# Designing a minibinder against a bacterial nucleotidyltransferase

The chemical problem at this site was a largely helical surface on which acidic, basic and nonpolar side chains lie close together. A binder must cover the nonpolar groups without stranding the neighboring charges away from water or a partner. The target was a bacterial nucleotidyltransferase, possibly a single domain of it, and the binder had 68 residues. All structures and effects here came from computational prediction, with no experiment to confirm them.

Target sequence: MAEKALATLKELAFLEDPSPVERDAAIQRFEYTFEAFWKALQAYLREKEGLEGASPKGVIRLAREVGLLRDEEARLALGMVDDRSLTVHTYNEPLARAIFRRLPDYARLMEQVLGRLRR

Starting binder: SNYPNEFLIYVDDDVRVHAVLQGDSWLLAFVFDDKPYQLMVPADPSKPGYREILEKAAEKAVEELRNQ

Here is the predicted structure of the unmutated complex.
């Protein structure tokens, strides 16, 4: 599930000059991909570590504690949570563009971490 | 020009305020207690000290939320 959502995000996230429609679509795909991603982390921690994270930030912090994420990866992942919350304001085009510019790094991070879950 | 269109301001090591240029004003956007906030701050990026203006506005906005 998270991998399918990520694939759709990757179709748009690496565009260098997206149209407003392409940018808005990429942000929506990021919303869905991030939701699926943190739920995959939550399930992994429950099943493999016996740990329950109750929120996206809680799950990310637990993933760092058990060594699934490096410190810099956890900081980037916490930034994704903030951007996910800020997408309610992406009717503001400068903010939408700023979030879009961060999507390539987010997509790469989510891809790497999802790969670790499948070991 | 030689100024960025966006950058991050960190308040108290834990609140990341996104400063995004919008003409001669900046959108400051951040999350506090899991709720999103935004404000517009006039600061001319072609003049020195614009970052300090934005940093002070971000700090004030977060402080006001902490005192409510």
């Amino acid at each position: 599930m998270a991998e399918k959502a990520l694939a759709t995000l990757k179709e748009l996230a690496f565009l260098e000059d997206p149209s407003p429609v392409e940018r808005d679509a990429a942000i929506q795909r990021f919303e869905y991909t991030f939701e699926a991603f943190w739920k995959a982390l939550q399930a992994y921690l429950r099943e493999k570590e016996g740990l329950e994270g109750a929120s996206p930030k809680g799950v990310i912090r637990l993933a760092r504690e058990v060594g699934l994420l490096r410190d810099e990866e956890a900081r980037l992942a916490l930034g994704m949570v903030d951007d996910r919350s800020l997408t309610v304001h992406t009717y503001n085009e400068p903010l939408a563009r700023a979030i879009f510019r961060r999507l390539p790094d987010y997509a790469r991070l989510m891809e790497q971490v999802l790969g670790r879950l499948r070991r | 020009s030689n100024y960025p269109n966006e950058f991050l301001i960190y308040v108290d090591d834990d609140v990341r305020v996104h400063a995004v240029l919008q003409g001669d004003s900046w959108l400051l956007a951040f999350v506090f207690d899991d709720k999103p906030y935004q404000l517009m701050v006039p600061a001319d990026p072609s003049k020195p000290g614009y970052r300090e203006i934005l940093e002070k506005a971000a700090e004030k906005a977060v402080e006001e939320l902490r005192n409510q």

The starting binder had no reliable docking position. A script chose mutations in the binder, and each candidate was compared with the parent sequence, the best design up to that point.

## 1. S1→N

The binder's N-terminal loop serine, with no defined partner, became another polar residue. The predicted effect was neutral. Docking stayed uncertain, and the parent sequence was kept.

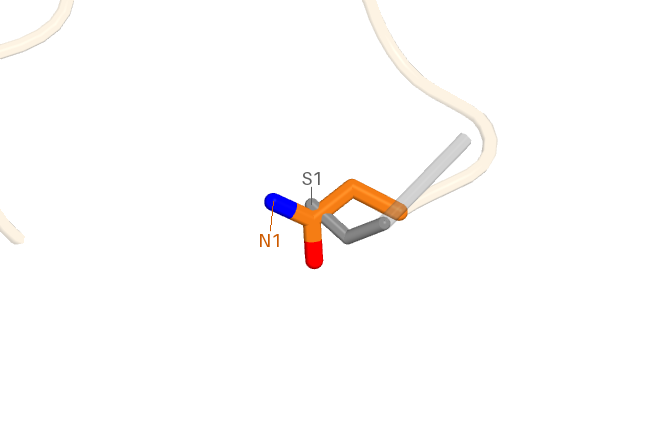
S1→N, with no target residue near enough to draw; close-ups show old side chains in gray, new ones in orange and target residues in blue. Dashes in these pictures mark polar contacts in a single prediction; only those that persist from model to model count as bonds in the text.

## 2. L27→I/V31→N

Two nonpolar residues in the binder's third strand, neither with established contacts, became a branched isomer and a polar amide. The candidate was inferior by the score. It remained unplaced, so contacts offered no explanation.

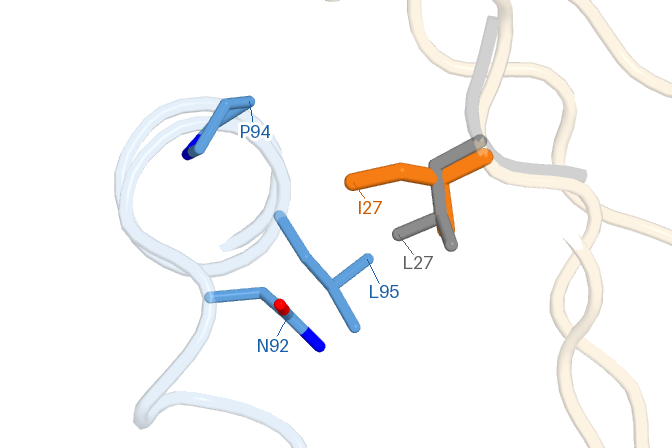
L27→I with target N92, P94 and L95.

## 3. A29→R/V31→K

Long, positively charged side chains replaced two small third-strand residues whose partners were unknown. This was predicted to diminish binding. No dependable pose emerged, though the cost of burying charges may have contributed.

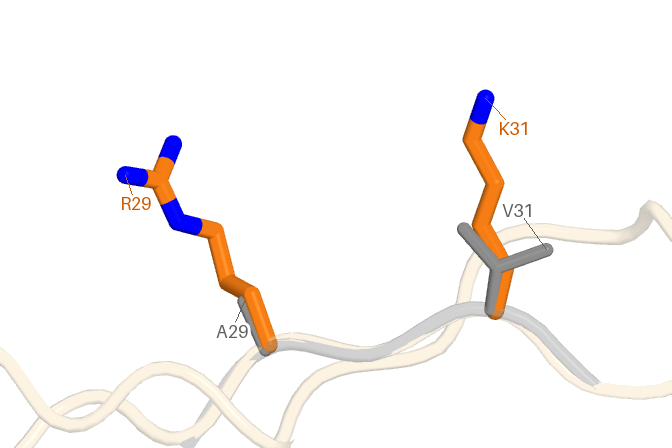
A29→R/V31→K, with the old binder overlaid on the new pose and no target residue near enough to draw.

## 4. H18→F/V20→Y

Larger aromatic residues went into two second-strand positions that had no defined contacts. The score was essentially unchanged. The added ring surface did not settle the docking, and the pair was dropped.

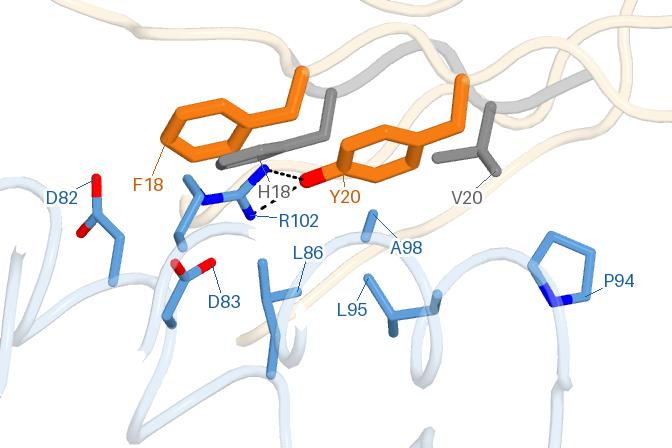
H18→F/V20→Y with target residues including D82, L86, P94 and R102.

## 5. R16→N/Q22→R

These mutations moved a positive charge along the second strand, between positions without established partners. The candidate was expected to be a weaker binder. Its placement was too uncertain to show why.

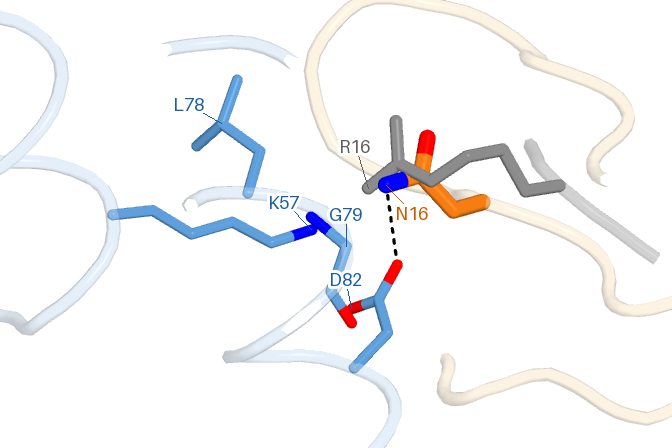
R16→N with target K57, L78, G79 and D82.

## 6. R16→K/A29→G

Lysine preserved the charge at binder position 16, while glycine removed a third-strand methyl group; neither original residue had known contacts. The predicted effect was negative. Docking remained unresolved, and the flexibility of glycine may have suited the strand poorly.

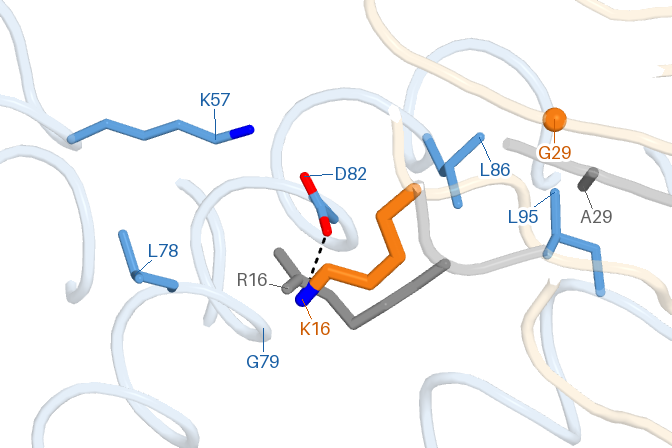
R16→K/A29→G with target residues including K57, D82, L86 and L95.

## 7. E6→A

A first-strand glutamate with no assigned partner was trimmed to alanine. By the score, the candidate was inferior. Removing the acid alone produced no credible pose.

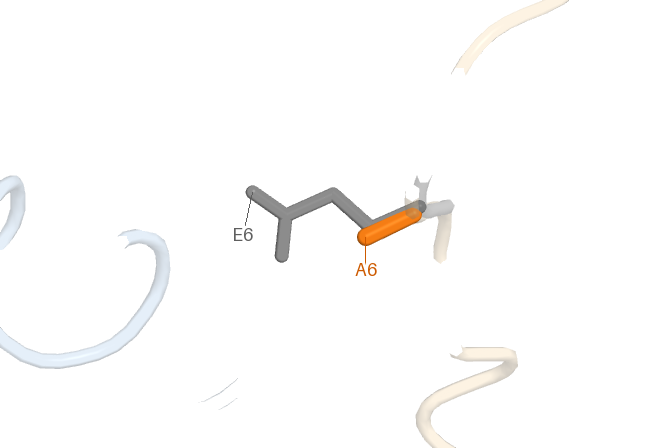
E6→A, with the old binder overlaid on the new pose and no target residue near enough to draw.

## 8. E6→A/Y37→E

The same alanine was paired with an acid in place of a fourth-strand tyrosine, whose contacts were also undefined. Weaker binding was predicted. The binder again lacked a clear position, and the starting design remained the parent sequence.

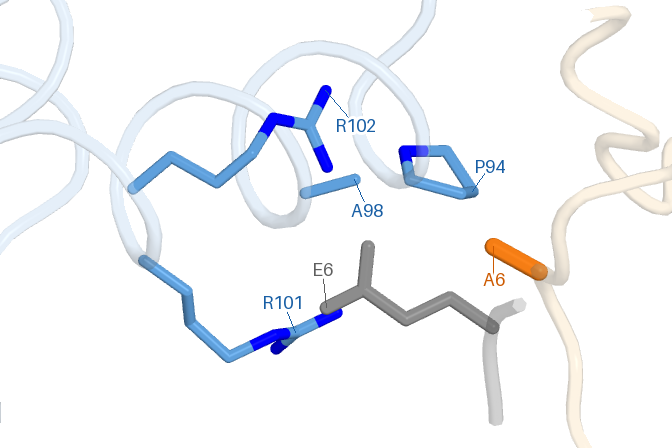
E6→A with target P94, A98, R101 and R102.

## 9. E6→S/P36→T

Small hydroxyl-bearing residues replaced the first-strand glutamate and a fourth-strand proline, both without known partners. The candidate was superior by the score and became the parent sequence.

The binder now docked in a defined way. Its S6 hydrogen-bonded to target R101, while T36 rested against target S85, L86 and H89 and hydrogen-bonded to the histidine. Threonine favors strands and offers both a methyl and a hydroxyl, which plausibly suited this partly polar patch. Neither mutation was tested alone.

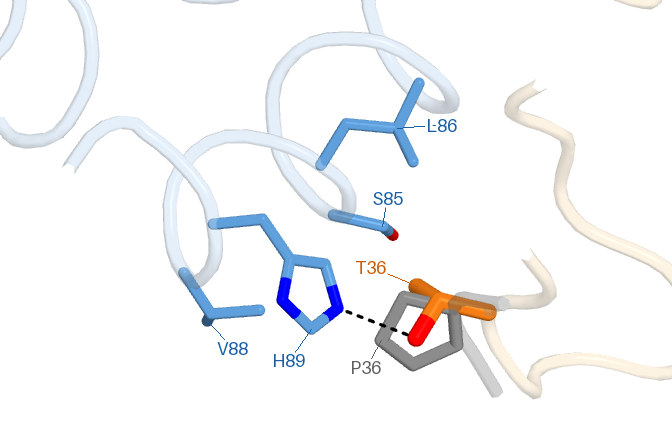
P36→T with target S85, L86, V88 and H89.

## 10. S6→E/F30→V

Binder S6, hydrogen-bonded to target R101, reverted to glutamate, and third-strand F30, which grazed target L86, shrank to valine. The pair was predicted to diminish binding. The defined pose disappeared. With so little target contact, F30 may have served mainly to support the binder's fold, but either mutation could have been responsible.

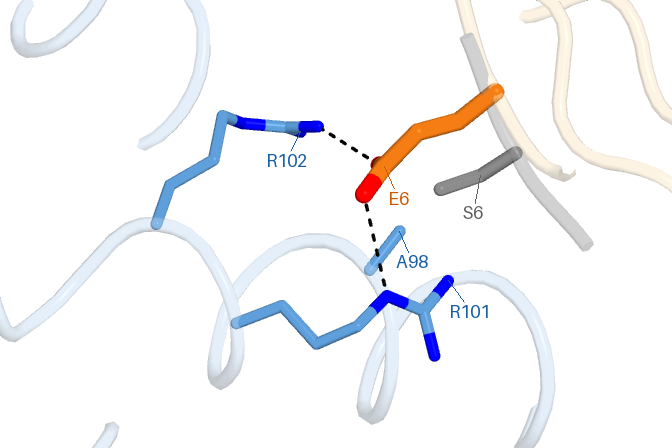
S6→E with target A98, R101 and R102.

## 11. R16→A/F30→V

Binder R16 formed a salt bridge with target D82 and lay against L78 and G79, close to the like charge of K57. It became alanine, alongside the same shortening of F30, which brushed target L86. The predicted effect was negative, and docking became uncertain again. Alanine could replace neither the arginine's charge nor its reach, although F30→V was common to this loss and the previous one.

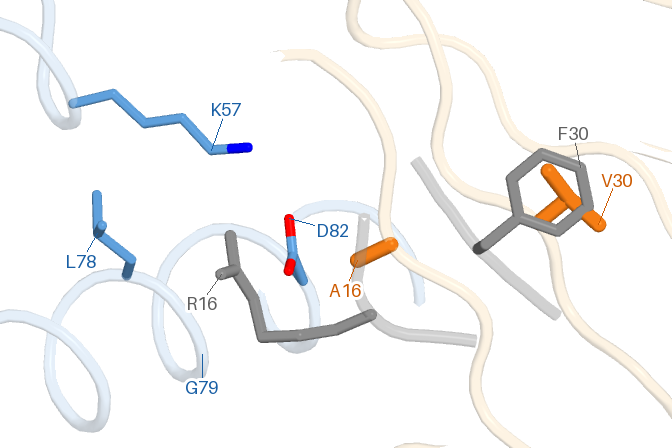
R16→A/F30→V with target K57, L78, G79 and D82.

## 12. Y3→D

A tyrosine in the binder's N-terminal loop, lacking any consistent target contact, became aspartate. The score stayed about level, and the mutation was not kept. Binder D3 formed a salt bridge with target R101 while S6 lost its hydrogen bond to that arginine, so one interaction may simply have replaced another.

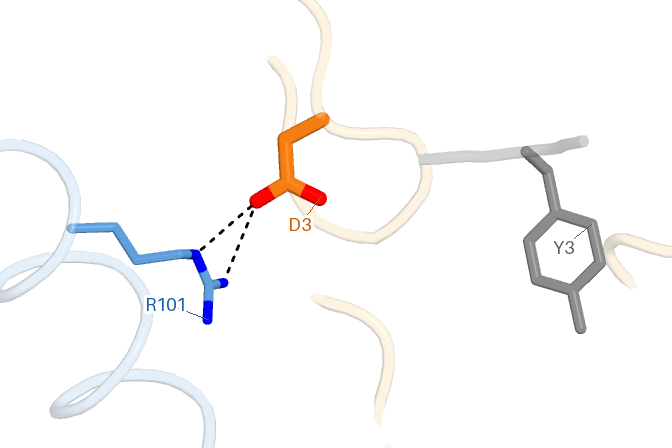
Y3→D with target R101, the old binder overlaid on the new pose.

## 13. V20→T/A29→L

Binder V20 sat against target P94, L95 and A98, and binder A29 against target L86. The first gained polarity and the second bulk. The candidate was expected to be a much weaker binder, and it had no reliable pose. A hydroxyl on a nonpolar patch, crowding by leucine, or both could have disrupted the fit.

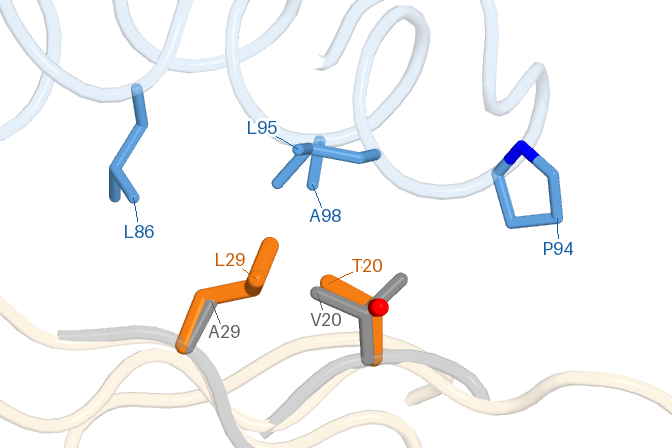
V20→T/A29→L with target L86, P94, L95 and A98, the candidate overlaid on the earlier design's pose.

## 14. H18→Y/I53→E

Binder H18 touched target L86 and hydrogen-bonded to R102, whereas I53, in the binder's helix, made no lasting target contact. Replacing them with tyrosine and glutamate was predicted to boost binding greatly, and this became the parent sequence.

Binder Y18 lay against target R102 without the histidine's hydrogen bond or L86 contact, and E53 stayed off the interface. Aromatic rings often pack well against arginine, and the glutamate might have acted through the fold or overall charge. The contacts did not explain so large a gain or show which mutation supplied it.

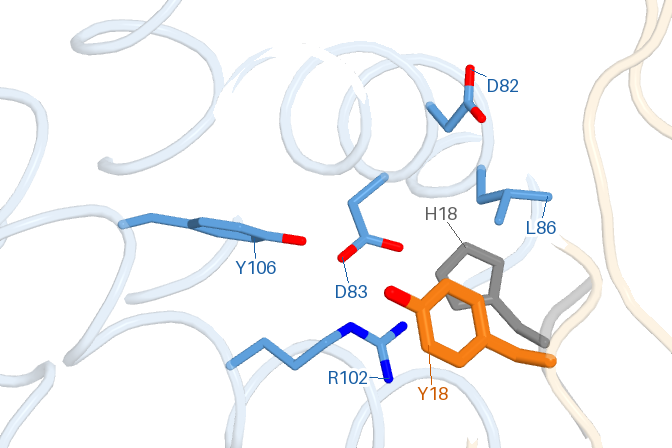
H18→Y with target D82, D83, L86, R102 and Y106.

## 15. Y3→D

Aspartate again replaced binder Y3, which still had no stable partner, now alongside Y18 and E53. The predicted effect was positive, and the candidate became the parent sequence.

As before, binder D3 paired with target R101 and the S6 hydrogen bond was lost. This time binder D14, in another loop, also settled against target K57 and formed salt bridges with K57 and R61, while binder V20 left target L95. A small shift in docking may have let both acidic loops engage, which would explain why the same mutation fared differently in this background.

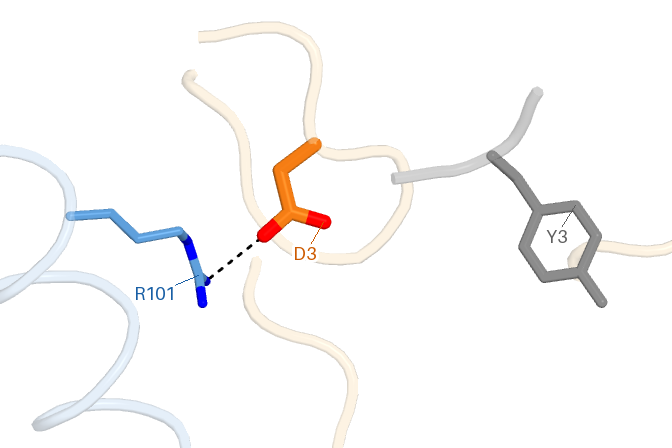
Y3→D with target R101, the old binder overlaid on the new pose.

## 16. S6→E/Q22→M

Binder S6 only skimmed target A98, R101 and R102, while Q22 hydrogen-bonded to target N92 and touched P94. With glutamate and methionine in their places, the candidate was far inferior by the score.

Binder E6 gained a salt bridge to target R101 and contact with A98. M22 kept the P94 contact but lost the hydrogen bond, and binder D14 came away from target K57 and R61. Those losses apparently outweighed another acid at an arginine that the parent sequence already engaged.

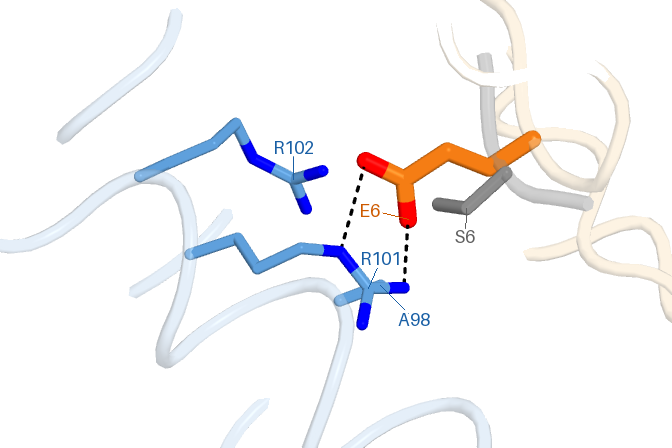
S6→E with target A98, R101 and R102.

## 17. S6→F/V31→I

The lightly contacting S6 became phenylalanine, and binder V31, which rested on target D82 and L86, became isoleucine. Much weaker binding was predicted.

Binder F6 reached target D83, L86, L95, A98, I99 and R102, with a backbone hydrogen bond to R102. Binder I31 added target S85, and Y18 gained packing on target D82 and L86 and a hydrogen bond to D82. Yet binder D14 again lost target K57 and R61. The extra bulk may have shifted the binder, enlarging the central contact at the expense of the outer salt bridges.

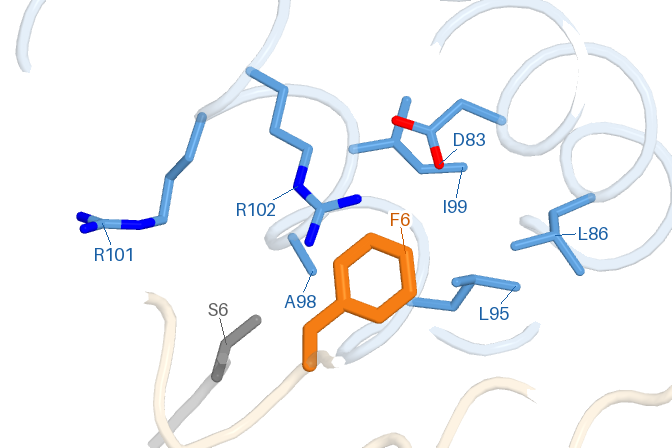
S6→F with target residues including D83, L86, L95, I99 and R102.

## 18. D14→S/V31→S

Serines replaced binder D14, the partner of target K57 and R61, and V31, which covered target D82 and L86. The predicted effect was strongly negative.

Binder S14 scarcely reached target K57, and S31 only brushed target D82 and S85. Binder R16 moved away from target K57 and lost a hydrogen bond to the L78 backbone, and T36 lost its packing on target H89. Removing a charge and a nonpolar contact together probably loosened the wider interface.

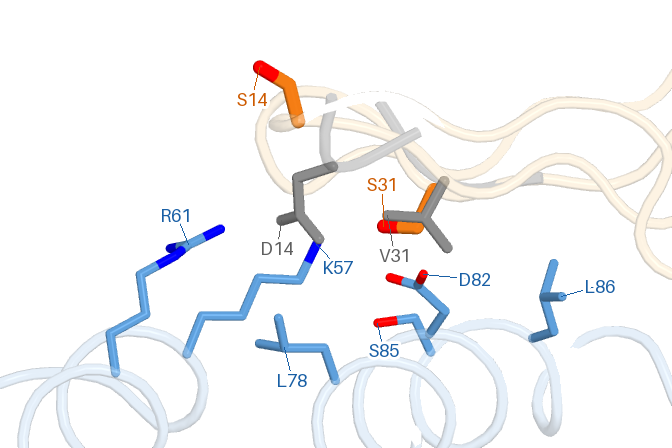
D14→S/V31→S with target residues including K57, R61, D82 and L86.

## 19. D3→E/L21→H

Binder D3, paired with target R101, was lengthened by a methylene, and second-strand L21, in marginal contact with target P94, became histidine. The candidate was expected to be a weaker binder and was dropped.

Binder E3 found no consistent partner, and H21 remained marginal. Binder V20 regained target L95, but the D14 salt bridges disappeared. Preserving charge may not have preserved the necessary geometry, although the histidine could also have been responsible.

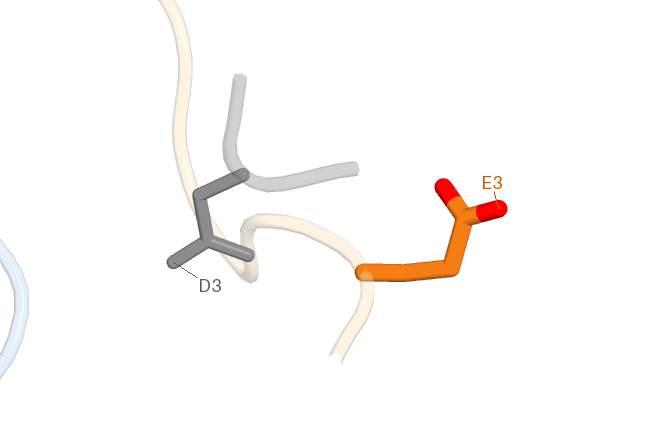
D3→E, with the old binder overlaid on the new pose and no target residue near enough to draw.

## What the predictions favored

The best design was candidate 15, carrying Y3→D/E6→S/H18→Y/P36→T/I53→E. It was far superior to the start by the score, and its interface was modelled with confidence.

Final binder: SNDPNSFLIYVDDDVRVYAVLQGDSWLLAFVFDDKTYQLMVPADPSKPGYREELEKAAEKAVEELRNQ

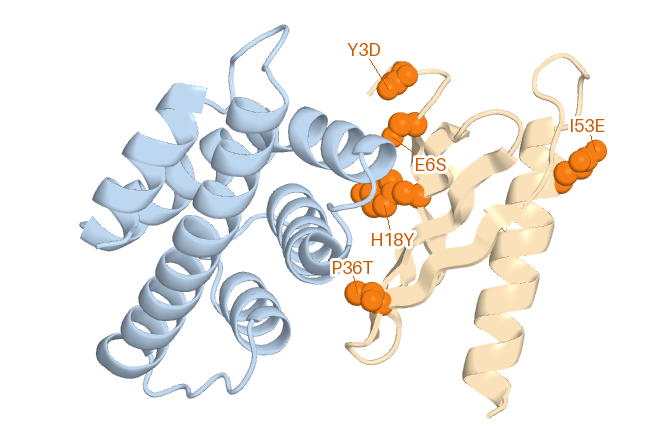
The final complex, with the target pale blue, the binder pale orange and side chains differing from the start as orange spheres.

The predictions favored acidic loops facing the target's basic residues, with binder D3 at target R101 and binder D14 at target K57 and R61. Between them, binder R16 supplied a positive charge for target D82, Y18 an aromatic ring for target R102, and V20 and V31 compact nonpolar surfaces for target P94 and L86, respectively. Neutral polar side chains completed the interface: binder Q22 hydrogen-bonded to target N92, and binder T36 and Q38 to target H89.

Most mutations came in pairs, so individual preferences remained tentative. The predictions favored serine at binder position 6 and disfavored candidates that shrank F30, replaced A29 or V31, or removed R16. Above all, they argued against adding local contacts at the cost of the D14 salt bridges, which were missing from every inferior candidate derived from the final design.